# Designing a minibinder against a DUF86 domain-containing protein

The target was a DUF86 domain-containing protein from Alphaproteobacteria, and the sequence used may represent one domain of it. The binding site was a largely helical surface, with hydrophobic side chains bordered by charged residues and loops.

Target sequence: MTPLLSDPNDAAFVFEMHRSLEDIAALVADRVPQAFLSDRAKPHALATHFLTLGEAANRISRETWALYPQIEWQRIANLRHLIAHEYRKIDHAELWKIATTDAPGLARALPKPPPPADIL

Starting minibinder, 65 residues in three helices and their loops: NPGGSPAALGIREFYIKVVLALLAPRIERNTPDSDAEIDEFLKHLSEDDQEAVRRKIRARRAAAQ

Every structure and effect described here was computed, and none was confirmed by experiment.

At the start, the binder's first helix lay across target residues including F50, L79, L82, I98 and L106, while its second and third helices reached target L82, E86 and R75. Each trial mutated the best binder so far, called the template, and was compared with it.

## Trial 1: I11T

This trial examined I11T, which enhanced predicted binding. In the first helix, isoleucine had rested against target I71, E72, I76 and L106. Threonine stayed against E72 and L106 and added a hydrogen bond to the E72 backbone. Binder R12 also gained contact with target E72, and binder F14 with target L53, while binder Y15 lost target N78.

Threonine is branched like isoleucine but carries a hydroxyl, which probably suited a spot where hydrophobic surface met exposed loop backbone. I11T was carried forward.

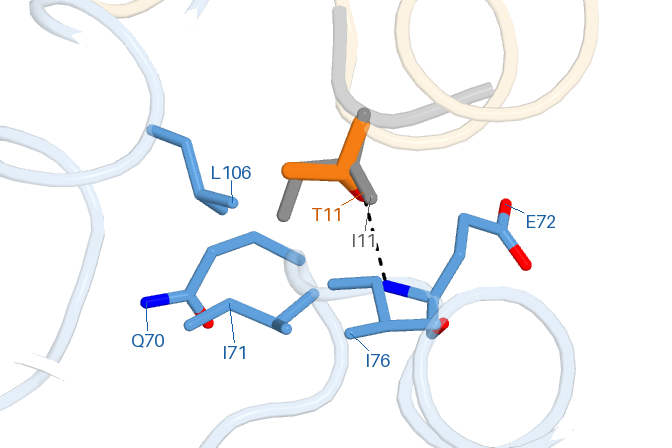
I11T, with the old side chain in gray, the new one in orange, and target Q70, I71, E72, I76 and L106 in blue. Dashes in these pictures mark polar contacts in a single prediction; the discussion ignores those that don't recur across predictions.

## Trial 2: V19I and L45H

The predicted effect of V19I with L45H on affinity was severely detrimental. Binder V19, in the first helix, and L45, in a loop, had each only grazed target L82, yet the mutant could not be placed reliably on the target. Such light contacts did not explain the loss. The binder's own packing may have suffered, but neither mutation could be blamed individually, and both were discarded.

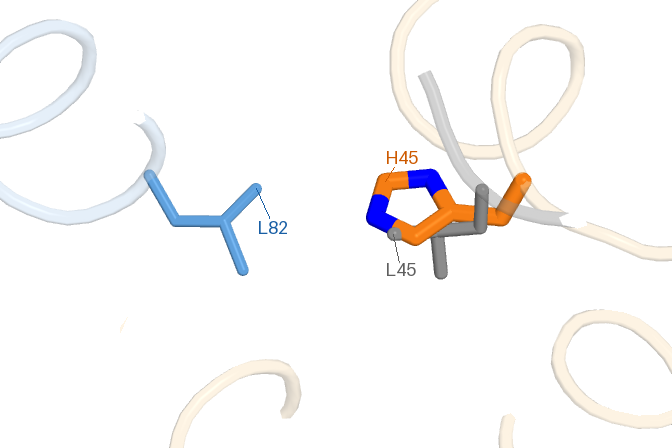
L45H beside target L82.

## Trial 3: V19E

When V19E was introduced, the predicted complex was far weaker. Valine's slight contact with target L82 gave way to an uncertain binding arrangement. One possible reading is that this position needed a small hydrophobic side chain to support the binder's fold, since a charge is costly to bury. The template kept valine.

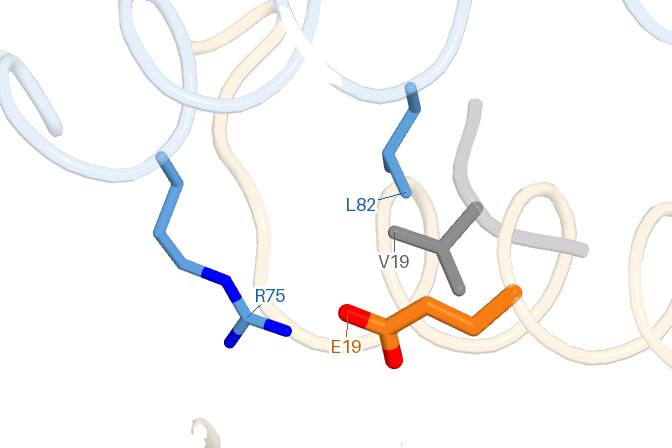
V19E with target R75 and L82.

## Trial 4: F41H

The binder with F41H was expected to bind much less avidly than the template. From the second helix, phenylalanine had covered target L82 and E86, whereas histidine left no dependable model of the complex. Its ring is smaller and more polar, and was probably a poor partner for the target's leucine. F41 was retained.

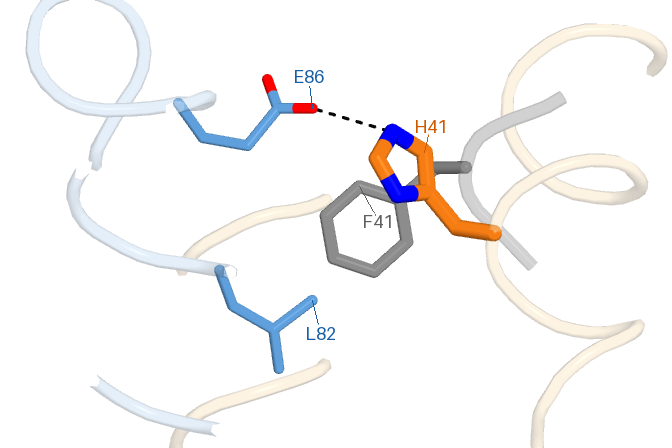
F41H with target L82 and E86.

## Trial 5: R60Y

When R60Y was modeled, the complex was greatly destabilized. Arginine in the third helix had formed a salt bridge with target E94, but tyrosine made no lasting target contact. A neutral ring cannot replace a long, positively charged side chain opposite a carboxylate, so the lost charge pair was the likely cause. The mutation was dropped.

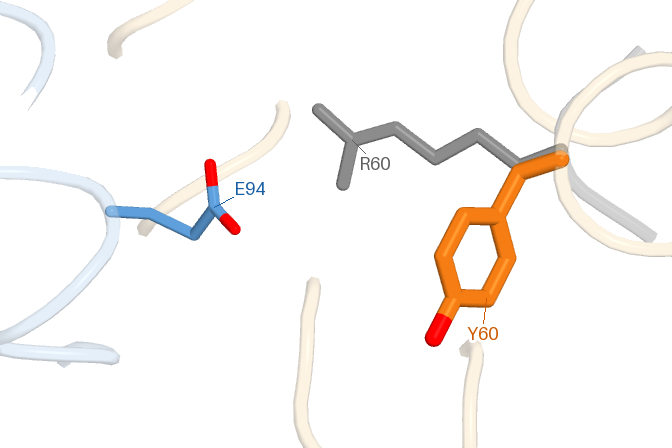
R60Y near target E94.

## Trial 6: V53I

Here the mutation was V53I, and predicted binding was essentially unaffected. Neither side chain at this third-helix position engaged the target consistently. The extra carbon was apparently accommodated without benefit, so the template stayed as it was.

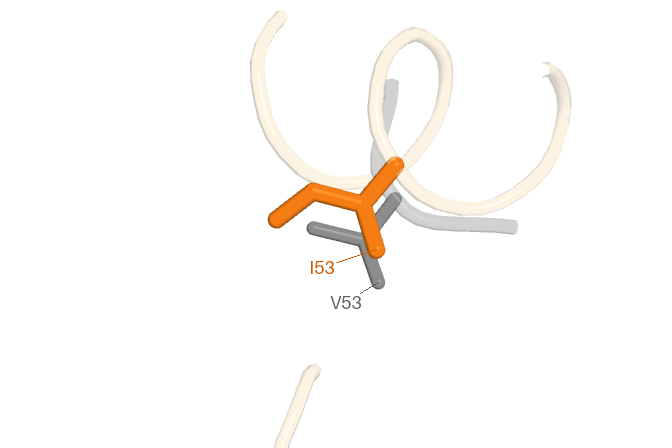
V53I, with no target residue close enough to be drawn.

## Trial 7: P25K

The computed effect of P25K on affinity was beneficial. Proline in the first helix had only brushed target K89 and D91, whereas lysine lay against D91. Elsewhere, binder R26 gained contact with target K89, binder E37 formed a salt bridge with that same lysine, and binder H44 recovered its starting contact with target L82.

A positive side chain suits an aspartate neighbor, although no salt bridge appeared between them. Removing proline, which lacks the amide hydrogen used in helical bonding, may also have helped nearby residues settle. P25K joined I11T in the template.

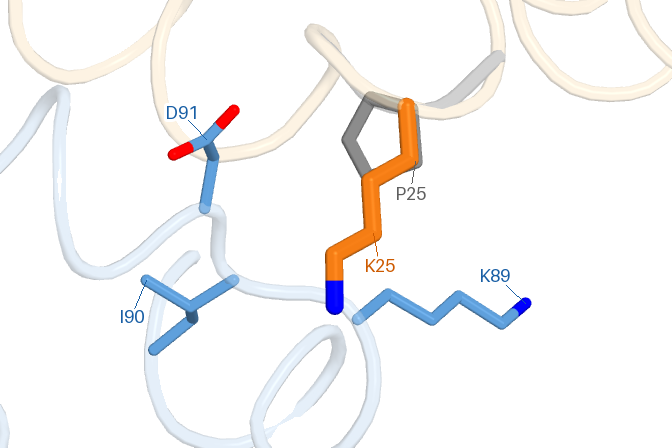
P25K with target K89, I90 and D91.

## Trial 8: L9A and H44Q

When L9A and H44Q were introduced together, the modeled complex was tighter. Binder L9, in the first helix, had touched target D102 at the start but had no steady partner in this template, and alanine had none either. In the second helix, glutamine preserved histidine's contact with target L82 and added a hydrogen bond to target H81. The backbones of binder A8 and target Q70 also became hydrogen bonded.

Glutamine's flexible amide offered a plausible explanation, but the two mutations were never separated. Both were carried forward.

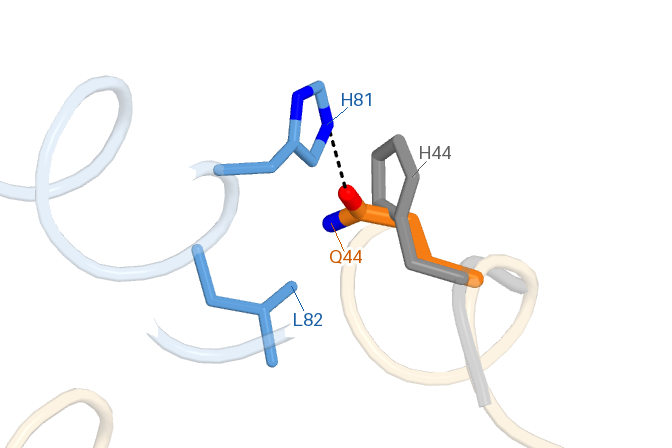
H44Q with target H81 and L82.

## Trial 9: F14S and K17R

The binder with F14S and K17R was predicted to bind far less avidly than the template. Both positions lay in the first helix. Phenylalanine had nestled among target F50, L53, I98, D102, A103 and L106, while serine reached only D102, with a hydrogen bond. Arginine kept lysine's contact with target I98 and salt bridge to D102, and added a hydrogen bond to target T101. Binder A7 lost its contact with target Q70, and binder T11 lost its links to target Q70 and L106.

Emptying a hydrophobic pocket probably outweighed the new polar bonds, although F14S was not tested alone. Neither mutation was kept.

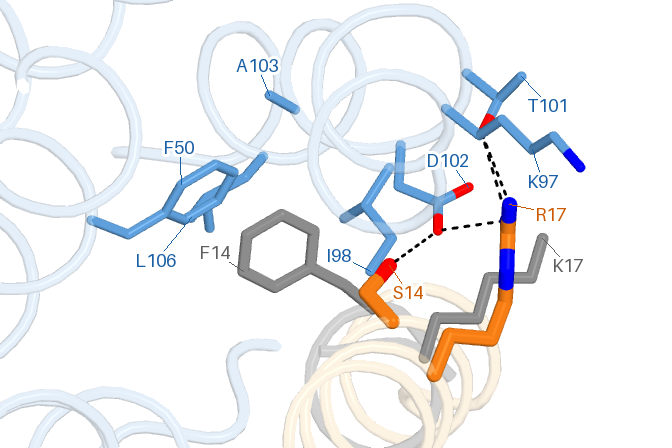
F14S and K17R with target residues including F50, I98, T101, D102 and L106.

## Trial 10: N1V

When N1V was modeled, the stability of the complex hardly changed. Neither asparagine nor valine at the binder's amino terminus held on to the target, so the added hydrophobicity apparently had nothing to act on. The mutation was not adopted.

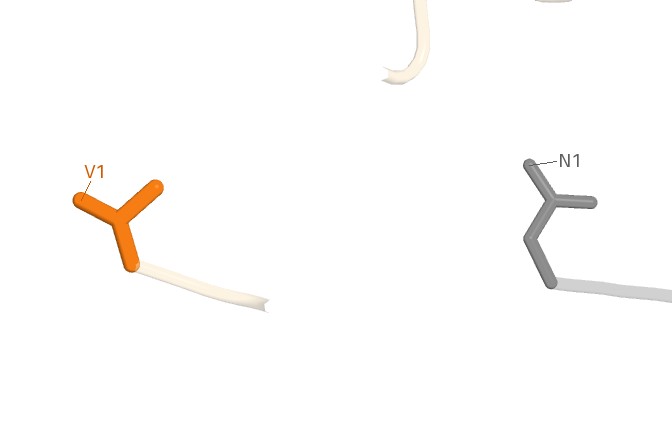
N1V, with the old binder laid onto the new pose and no target residue near enough to draw.

## Trial 11: A8S

This trial examined A8S, which left predicted binding about the same. In the first helix, serine touched target Q70 as alanine had. It gained a hydrogen bond to target E72, but the backbone bond to Q70 was lost. Hydrogen bonds near an interface's edge compete with water and may yield little net gain. The template kept alanine.

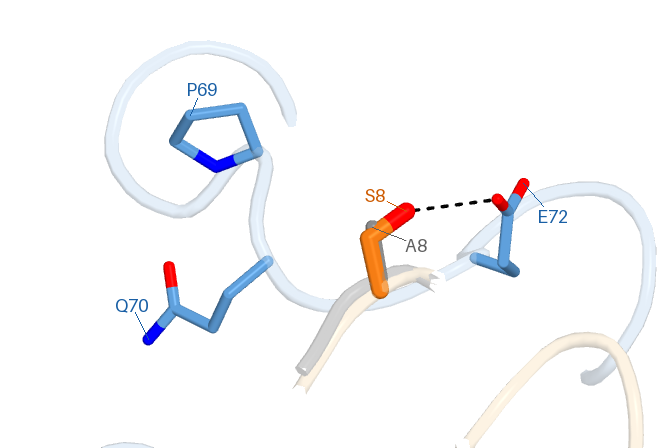
A8S with target P69, Q70 and E72.

## Trial 12: S46E

No appreciable effect on affinity was expected from S46E. Serine and glutamate at this binder loop position both merely skimmed target R75. Opposite charges were nearby, but proximity alone did not produce a salt bridge, and the template was unchanged.

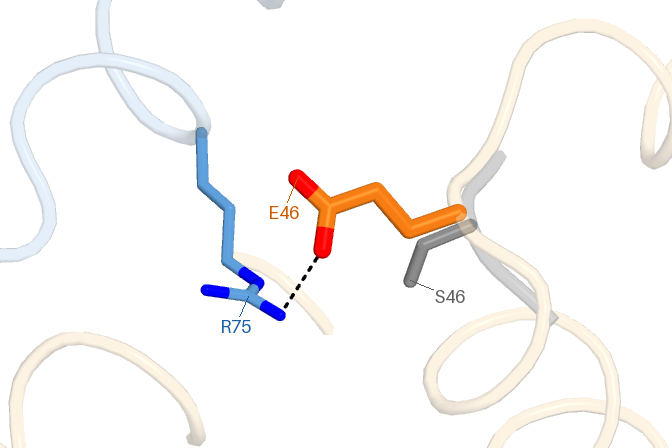
S46E near target R75.

## Trial 13: S5L and R26W

When S5L and R26W were introduced, the predicted complex was weaker. In the binder's opening loop, leucine lost serine's faint contact with target Q70. In the first helix, tryptophan still leaned on target K89 and removed arginine's like-charge pairing with it, but gave up the salt bridge to target E86. That bridge seemed the likelier source of the loss, though the pairing of mutations left this uncertain. Both were discarded.

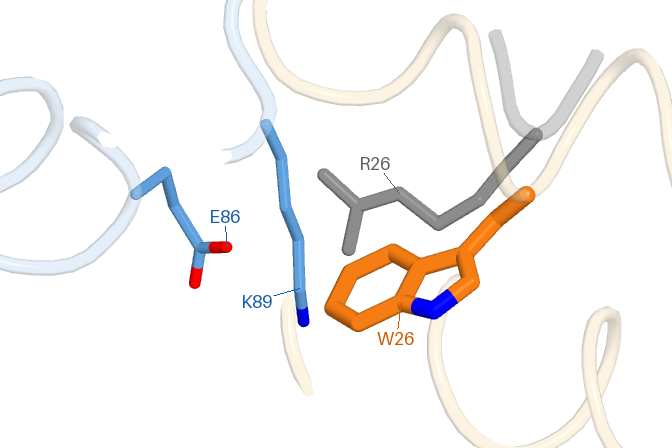
R26W with target E86 and K89.

## Trial 14: A8S and L22Y

The binder with A8S and L22Y was expected to bind much less avidly than the template. Binder A8 had contacted target Q70, and L22, further along the first helix, had fitted among target L82, I83, E86 and I90. The mutant's position on the target was too uncertain to assign contacts.

Because A8S alone had been neutral, L22Y was the probable cause. A larger ring with a hydroxyl may not have fitted the mostly hydrophobic space that held leucine. The pair was dropped.

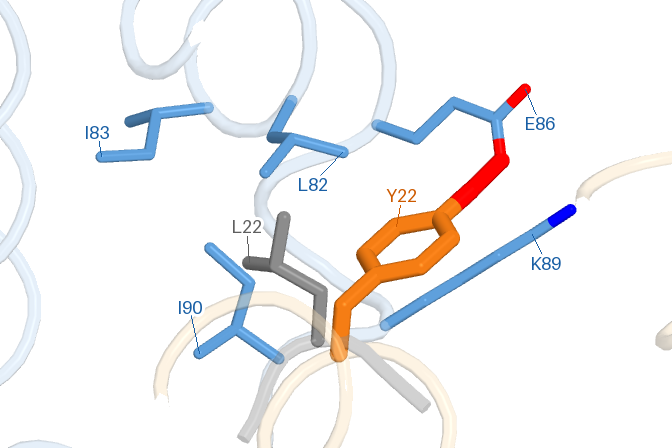
L22Y with target L82, I83, E86, K89 and I90.

## Trial 15: A64Q

When A64Q was modeled, the complex was essentially unaffected. Near the end of the third helix, neither alanine nor the longer glutamine found a steady partner on the target. Alanine was retained.

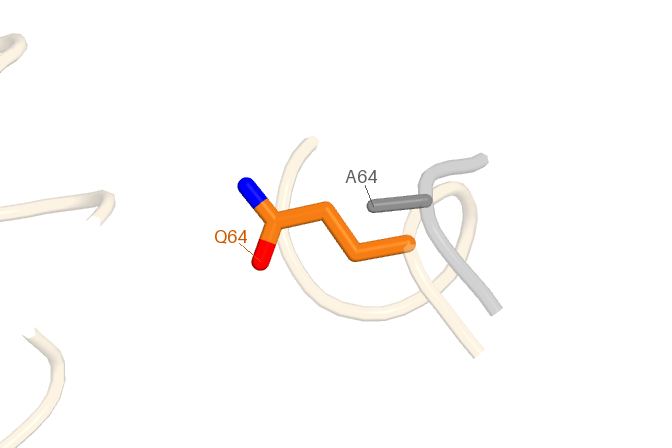
A64Q, with no target residue within drawing distance.

## Trial 16: Y15K

Here Y15K was examined, and it sharply diminished predicted binding. Tyrosine in the first helix had lain across target R75, L79 and L82, while the lysine variant had no trustworthy bound arrangement. Lysine lacks a broad ring to cover the leucines and would bring a positive charge near the target's arginine, and either could have contributed. The template kept tyrosine.

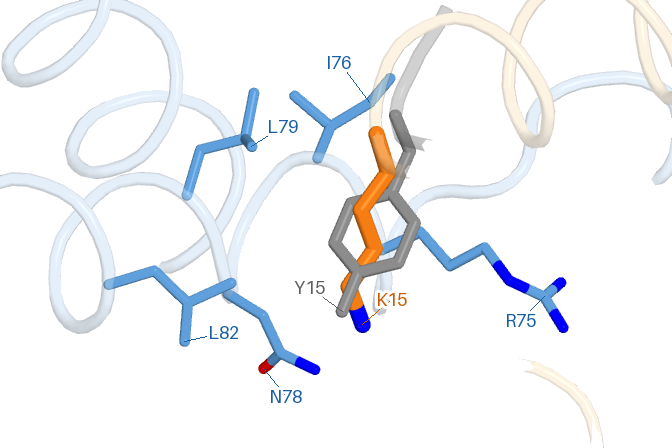
Y15K with target R75, I76, N78, L79 and L82.

## Trial 17: S5T

The computed effect of S5T on affinity was negligible. Serine in the opening loop had just reached target Q70, and threonine made no persistent contact. This suggested that the original touch contributed little. S5T was not carried forward.

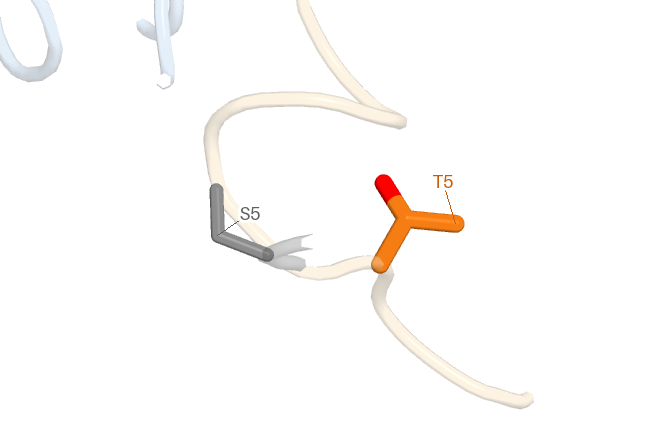
S5T, with the old binder laid onto the new pose and no target residue close enough to show.

## Trial 18: A8S and E28D

When A8S and E28D were introduced into the first helix, the predicted complex was about as tight as before. Serine again touched target Q70 and exchanged the backbone bond there for a hydrogen bond to target E72. Binder E28 had lacked a steady contact, whereas aspartate came near the like charge of target D91. Binder A21 also gained contact with target L95. These changes were either minor or offsetting, and neither mutation was kept.

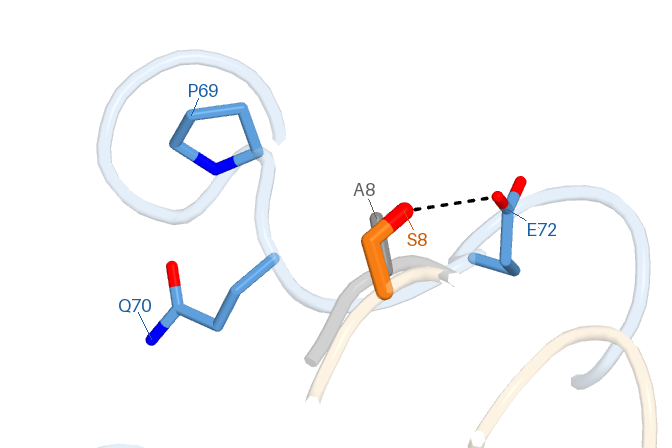
A8S beside target P69, Q70 and E72.

## Trial 19: A8S and L20M

The binder with A8S and L20M was expected to bind about as avidly as the template. Neither leucine nor methionine at position 20 of the first helix engaged the target steadily. This time serine kept both the packing and the backbone bond with target Q70 while bonding to target E72. The lack of benefit again suggested that the extra bond was worth little, and the template was unchanged.

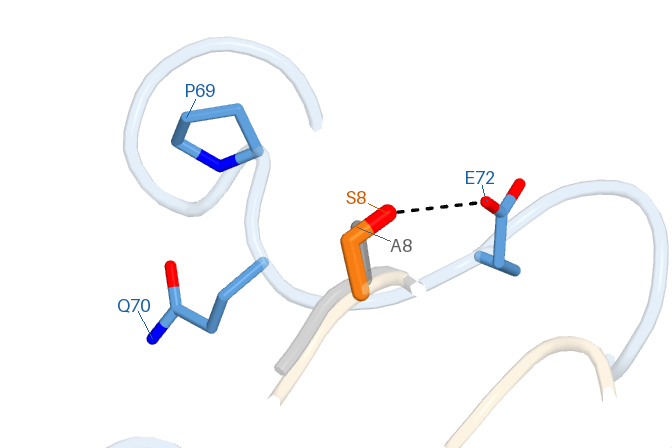
A8S near target P69, Q70 and E72.

## The final design and what the target favored

The best design was the template from trial 8, carrying L9A, I11T, P25K and H44Q. It was predicted to bind far better than the starting design, and its interface was modeled with confidence.

Final sequence: NPGGSPAAAGTREFYIKVVLALLAKRIERNTPDSDAEIDEFLKQLSEDDQEAVRRKIRARRAAAQ

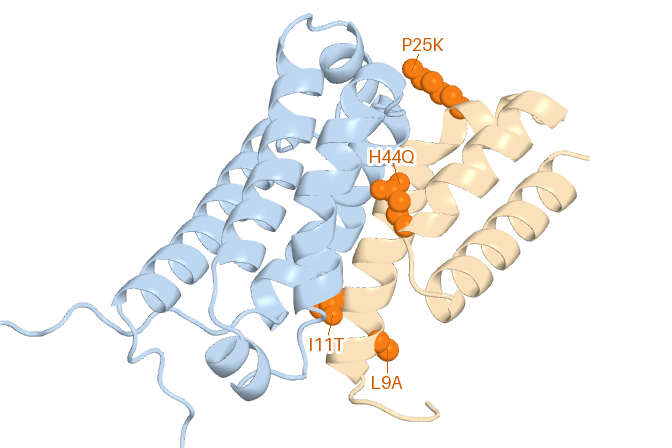
The final complex, with the target in pale blue, the binder in pale orange, and the side chains changed by L9A, I11T, P25K and H44Q as orange spheres.

The predictions favored a hydrophobic center carried mainly by the binder's first helix. Aromatic F14 filled the pocket around target F50 and L106, while binder Y15, V18 and L22 covered the patch around target L79 and L82, helped by F41 from the second helix.

Around that center, they favored polar side chains with defined partners: threonine at binder position 11 for the target's loop backbone, lysine over proline at 25 beside target D91, and glutamine at 44 for target H81, tested only with alanine at 9. Salt bridges joined binder K17, R26, E37, D49 and R60 to target D102, E86, K89, R75 and E94, respectively.

Single mutations near the binder's termini, or an extra hydroxyl at position 8, offered little. The predictions argued against charge at binder positions 15 and 19, histidine at 41 and loss of the R60 salt bridge. With less certainty, because the mutations came in pairs, they also disfavored shrinking F14, enlarging L22, removing the charge of R26 and combining V19I with L45H.